Biochemist: The target is the FeS cluster biogenesis domain-containing protein from Paenibacillus larvae: MHLTITEAAERILSPLLQEPSTWLKLVYDIEGCGCAVDGVPTLWLVNECKPTDKIARGSSFDVLYNPKQEIFFEEDIKIDYSKDSKAFTLSSPNQIYSVSINLVNKKHIQN

The starting nanobody, numbered sequentially along its chain, is: EVQLVESGGGLVQAGGSLRLSCVASGITIENDAMAWYRQPPGNERDWVATIVNELTFYADSVKGRFTVSRDNAKNTLYLQMNSLEPEDTATYYCWDIDDVIWGQGTLVTVSS

Predicted structure:
């Protein structure tokens, strides 16, 4: 998986990812529908890189993904941020996966 | 002219609180991605907090003590800083990420 992050998206994401033990993970989230064809791409901030996670190539920082979910994405994908819609977007050269992807904080909060 | 102007800095004792303001003019910051950064004396600029739409994110060093918010009617970004520590001493800058505009900064000094 080759994942490009645009300069506009990087300006928002980069400081978040410079924190210790913090990674960005691309997820195909099916929780809302329970059906893989109706799942949505989501960006997670996580505080652990699992041994089963893989790292997407082509960005200035590591983006994790579950290899079992790779089938939902094309080989070349791009994360952008639209100033007009105030939202992150996910696309490939062939299609737009989402015009508004969620950034969800999944970092573990310590007591 | 387009500018961001921070205010509300000053000298405060450890354990105290301050609220910083960042007033925008020449642009509207409503729903823009905005951030607070700080530069401690003699050090590089560090990220503090980010607000994107309704989502807020904080550096681990300030989480639970600082709160970022905005008032669209006043075209103003805020940083509420509680339980201040001497390590929070820095010049604080606001940044409009969407328009790539920095403020000139406001100095916060926390004494022990």

Structural biologist: All structures and binding outcomes here come from computation, not measurement.

Biochemist: What does L55Q in the binder's CDR2 do?

Structural biologist: It is expected to enhance affinity, making this the best design so far. Leu55 only grazes target Leu103, while Gln55 also brushes Val104 and Asn105, and binder Val52 gains packing against target Ile12. A polar side chain may suit this lightly contacted edge better.

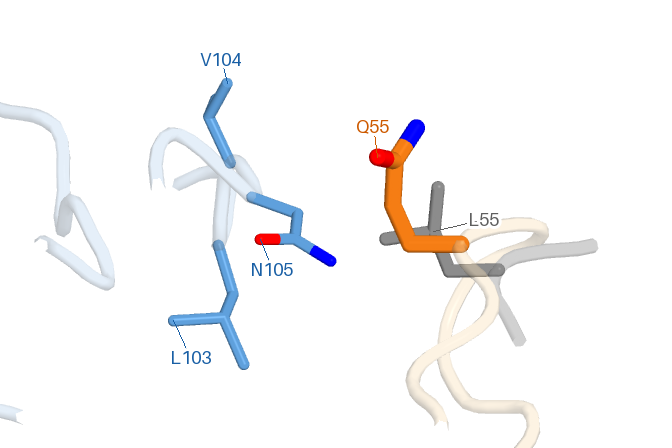
L55Q beside target Leu103, Val104 and Asn105, with the old side chain gray, the new one orange and target residues blue. The close-ups each come from a single predicted structure, whose polar contacts are dashed; the text counts only contacts that most of the models share.

Biochemist: And adding F57Y in CDR2 with W95L in CDR3?

Structural biologist: Predicted affinity is about the same, so neither is kept. Like Phe57, Tyr57 packs against target Leu16, Leu45, Leu103 and Asn105, and it adds a hydrogen bond to the Leu103 backbone. Leu95 loses the tryptophan's contact with target Arg11. Gain and loss might cancel.

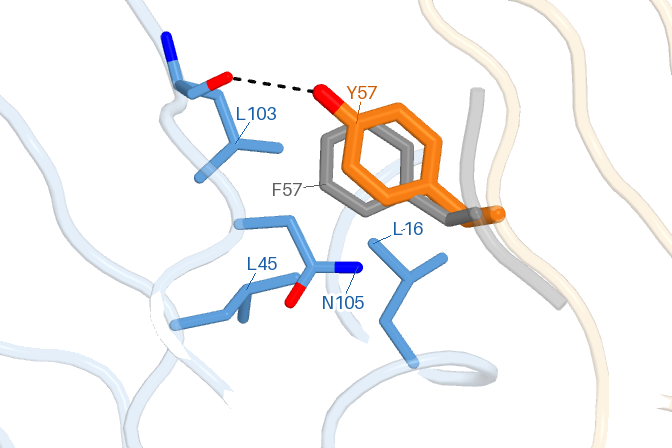
F57Y among target Leu16, Leu45, Leu103 and Asn105.

Biochemist: What about D98E and D99I in CDR3?

Structural biologist: They are expected to leave affinity essentially unchanged and are not retained. Glu98 preserves the salt bridge to target Lys86 and adds a hydrogen bond to Tyr81, while Ile99 gives up the aspartate's salt bridge to target Lys83.

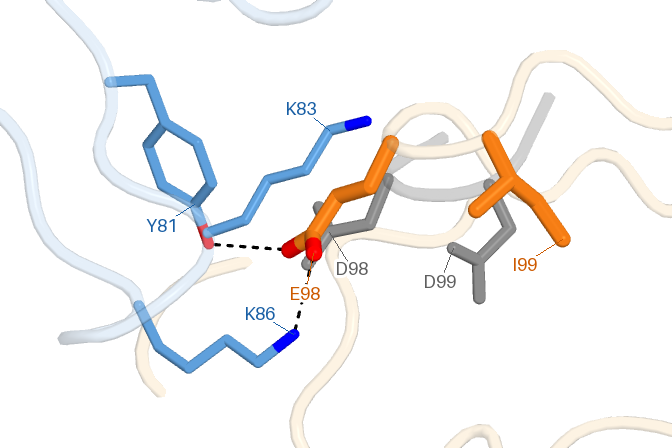
D98E and D99I near target Tyr81, Lys83 and Lys86.

Biochemist: How do V52T in CDR2 and I97V in CDR3 fare?

Structural biologist: No real affinity change is expected, so both are dropped. The more polar Thr52 loosens contact with target Ile12, but Val97 still lies against target Arg11 and Ile12, as isoleucine does.

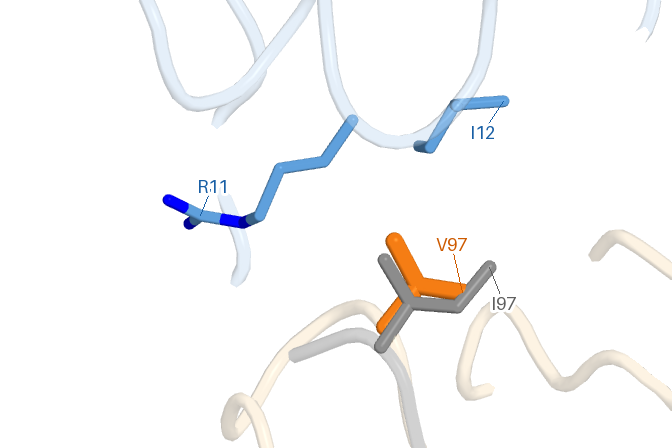
I97V against target Arg11 and Ile12.

Biochemist: And T28D in CDR1 with V100L in CDR3?

Structural biologist: This candidate is expected to enhance affinity and becomes the best design so far. Neither residue at 28 steadily contacts the target, and Leu100 rests on target Arg11 just as valine does. The contacts don't explain the gain, and neither mutation can take sole credit.

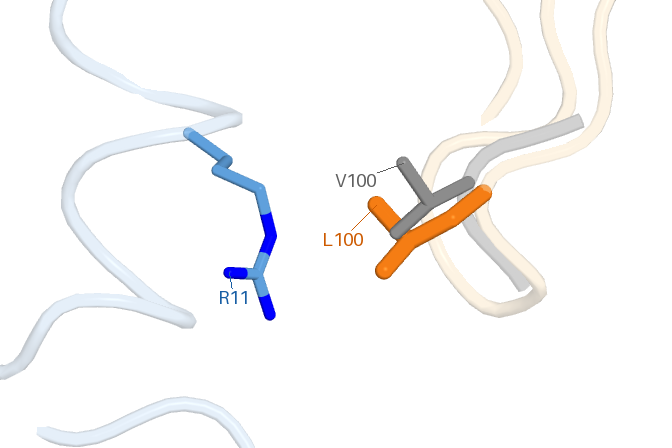
V100L beside target Arg11.

Biochemist: What happens with V52I and E54G, both in CDR2?

Structural biologist: Expected affinity holds steady, and neither carries forward. Ile52 reaches target Phe88 as well as Ile12, while position 54 makes no lasting contact either way. Elsewhere some packing disappears, including binder Ala33 against target Ile12.

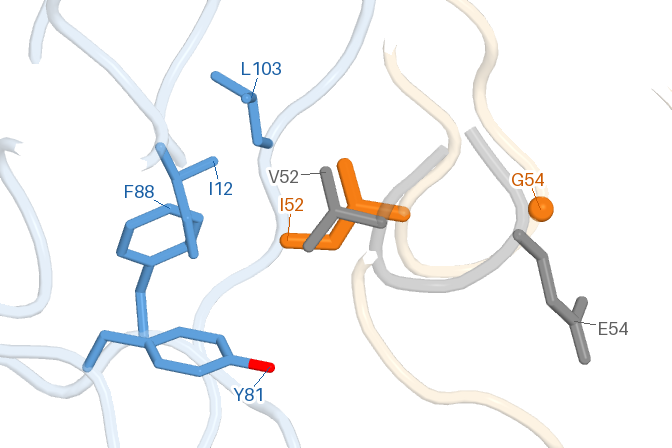
V52I and E54G with target Ile12, Tyr81, Phe88 and Leu103.

Biochemist: Suppose V52I comes with D99N in CDR3.

Structural biologist: The pair is expected to make little difference to affinity and is set aside. Ile52 extends from target Ile12 to Tyr81 and Phe88. In the best design so far, Asp99 no longer has a steady partner, and Asn99 merely skims target Lys83.

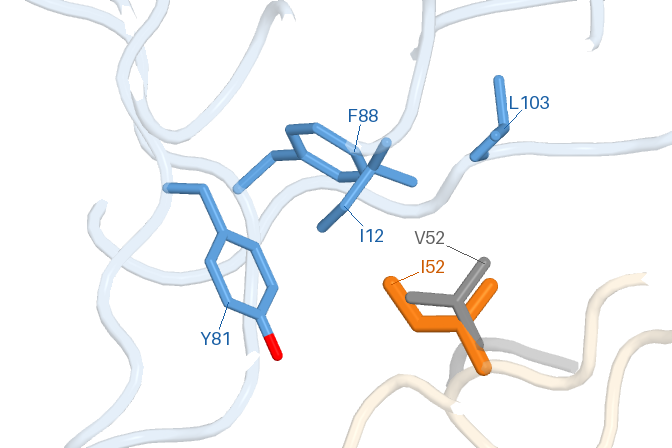
V52I near target Ile12, Tyr81, Phe88 and Leu103.

Biochemist: And V52I alone?

Structural biologist: Predicted affinity stays level, so Val52 remains. Isoleucine again adds target Phe88 to the Ile12 contact. This hydrophobic patch apparently accommodates the extra carbon without rewarding it.

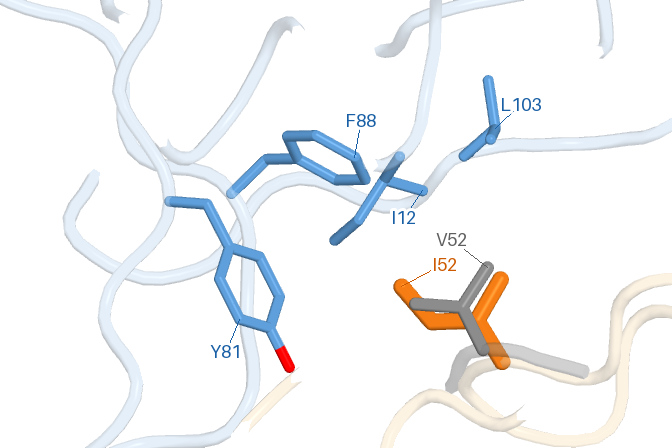
V52I alone, with target Ile12, Tyr81, Phe88 and Leu103.

Biochemist: What about F57G in CDR2 with L100F in CDR3?

Structural biologist: Together they are expected to reduce affinity greatly and are rejected. No reliable bound arrangement emerges, so the new contacts are unknown. Glycine removes the ring that fills the target's Leu16, Leu45 and Leu103 patch, a plausible cause, though the bulkier Phe100 near target Arg11 could contribute.

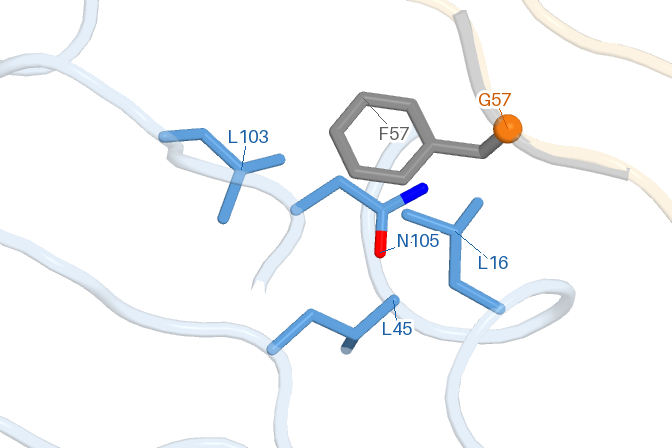
F57G laid onto the earlier design's pose, with target Leu16, Leu45, Leu103 and Asn105.

Biochemist: And F57W with D98Q in CDR3?

Structural biologist: This candidate is expected to reduce affinity, so it is discarded. Trp57 retains the three target leucines but loses Asn105, as does the backbone of binder Thr56. Neutral Gln98 keeps the hydrogen bond that Asp98 now makes to target Tyr81, but cannot form the Lys86 salt bridge. Either mutation could be responsible.

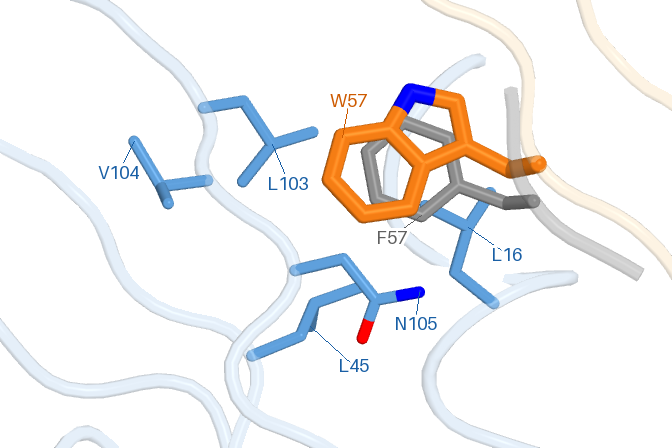
F57W among target Leu16, Leu45, Leu103, Val104 and Asn105.

Biochemist: How about A59I in CDR2 with D98E?

Structural biologist: Affinity is expected to stay much the same, and neither is adopted. Ile59 packs against target Glu19, which alanine hardly reaches, and Glu98 maintains the bonds to target Tyr81 and Lys86. Binder Trp47 loses its own Glu19 contact, so packing may simply be redistributed.

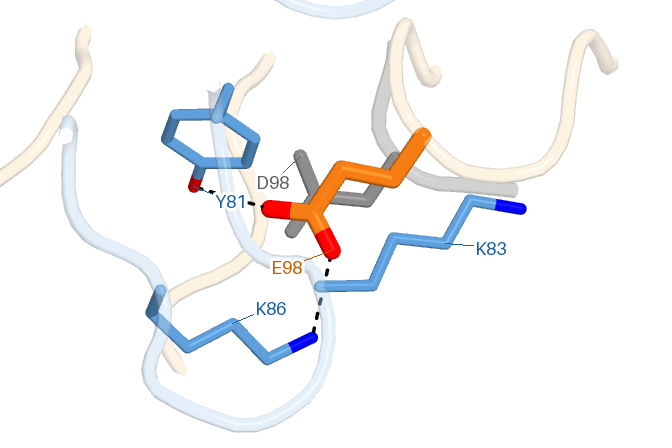
D98E with target Tyr81, Lys83 and Lys86.

Biochemist: What does I97R do in CDR3?

Structural biologist: It is expected to reduce affinity sharply, so Ile97 stays. Isoleucine sits against target Arg11 and Ile12, whereas the arginine candidate has no dependable modelled pose. A long, positive side chain probably fits poorly beside another arginine and a hydrophobic residue.

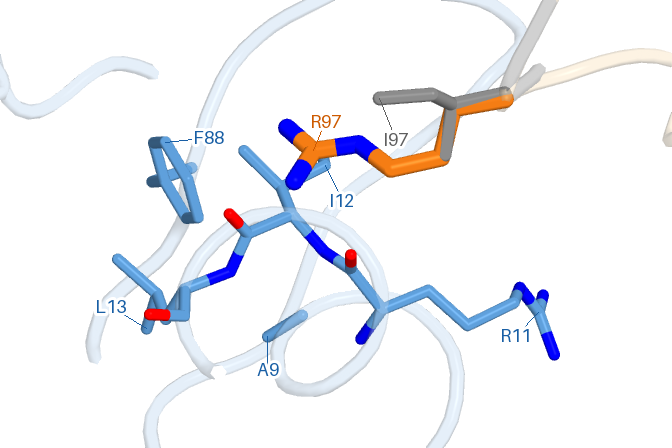
I97R laid onto the earlier design's pose, near target Arg11, Ile12 and Phe88.

Biochemist: And N53Q in CDR2 with D99Y in CDR3?

Structural biologist: These are expected to enhance affinity, and both join the best design so far. Asn53 only lightly touches target Lys86, Ala87 and Ile101. The longer Gln53 packs against target Phe88 and hydrogen-bonds to the backbone of Ile101 and Leu103. Tyr99 just brushes target Lys86, where Asp99 has no stable contact. Glutamine's reach looks the likelier explanation, but no candidate separates the two.

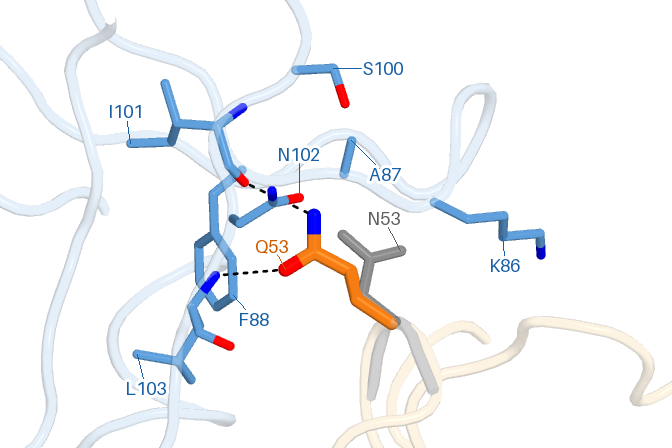
N53Q with target Lys86, Ala87, Phe88, Ile101 and Leu103.

Biochemist: What follows from A59L in CDR2 with D98R in CDR3?

Structural biologist: The combination is expected to reduce affinity substantially and is dropped. Leu59, like alanine, scarcely meets target Glu19. Arg98 loses the hydrogen bond to target Tyr81 and replaces the Lys86 salt bridge with neighboring positive charges. Repulsion is the probable cause, although the mutation is not isolated.

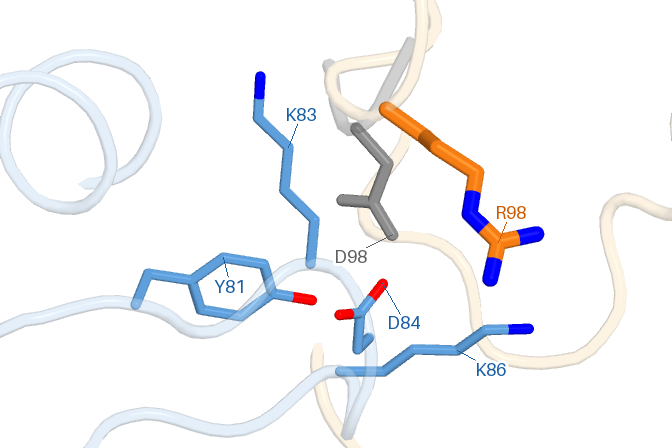
D98R near target Tyr81, Lys83, Asp84 and Lys86.

Biochemist: And W95Y in CDR3?

Structural biologist: No appreciable shift in affinity is expected, so Trp95 remains. By now it only grazes target Arg11, and tyrosine makes no persistent contact, suggesting this position contributes little directly.

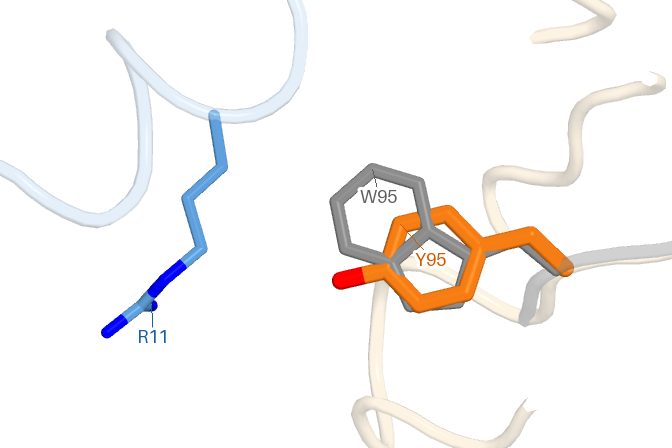
W95Y near target Arg11.

Biochemist: How does F57M in CDR2 compare?

Structural biologist: On its own it is expected to reduce affinity, so Phe57 is kept. Methionine still contacts target Leu16, Leu45 and Leu103 but misses Asn105. A flexible chain seems to fill this site less well than a flat, six-membered ring.

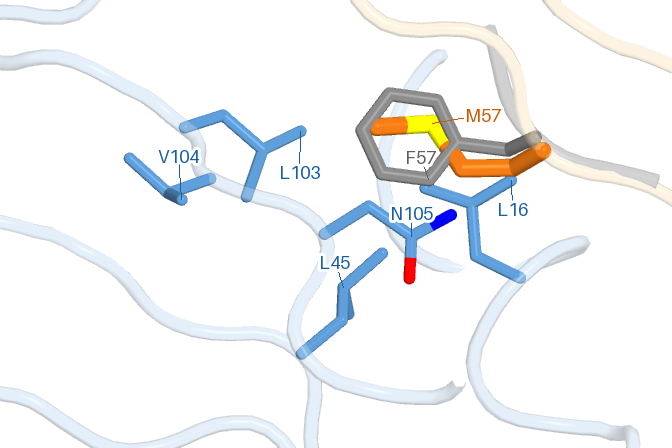
F57M among target Leu16, Leu45, Leu103, Val104 and Asn105.

Biochemist: What about N31V in CDR1 with Q55L in CDR2?

Structural biologist: They are expected to reduce affinity markedly, and neither is kept. Val31 packs against target Lys86 as asparagine does, but Leu55 gives up the light contacts with target Val104 and Asn105. Binder Gln53, Thr56 and Asp60 also lose polar bonds to target Ile101, Asn105 and Lys107, respectively. This fits the earlier preference for Gln55, though Val31 may share the blame.

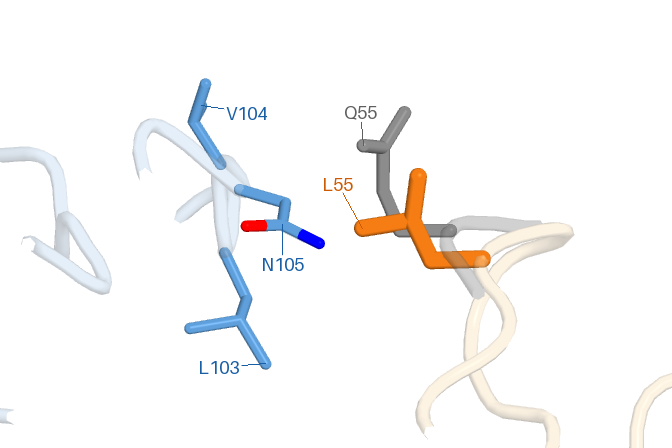
Q55L beside target Leu103, Val104 and Asn105.

Biochemist: Which design is best overall?

Structural biologist: The one carrying T28D, N53Q, L55Q, D99Y and V100L, which has a confidently modelled interface and is expected to enhance affinity greatly over the start: EVQLVESGGGLVQAGGSLRLSCVASGIDIENDAMAWYRQPPGNERDWVATIVQEQTFYADSVKGRFTVSRDNAKNTLYLQMNSLEPEDTATYYCWDIDYLIWGQGTLVTVSS

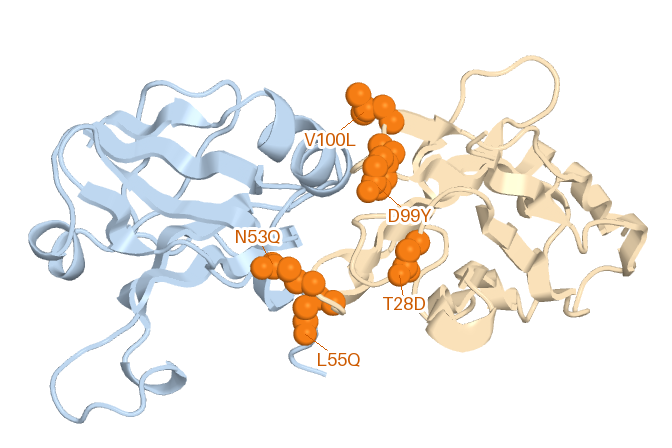
The whole final complex, with the target pale blue, the binder pale orange and side chains that differ from the start as orange spheres.

Biochemist: What does this target want from a binder?

Structural biologist: The predictions favor phenylalanine, or perhaps tyrosine, at binder position 57 against the target's leucine patch. They favor a branched hydrophobic residue at 97 against target Arg11 and Ile12, and aspartate or glutamate at 98 facing target Lys86. Glutamine is preferred at 55. Gln53, which reaches the target backbone, and Leu100, on target Arg11, also belong to the favored design, though each arrives with another mutation.

Around these, binder Trp47 covers target Pro15, Leu16 and Glu19, while binder Asp32 and Asp60 pair with target Lys86 and Lys107; none of the three is varied. Binder positions 52, 95 and 99 appear tolerant. The predictions argue against arginine at 97, methionine at 57 and leucine at 55 and, less certainly, against glycine or tryptophan at 57 or giving up the negative charge at 98.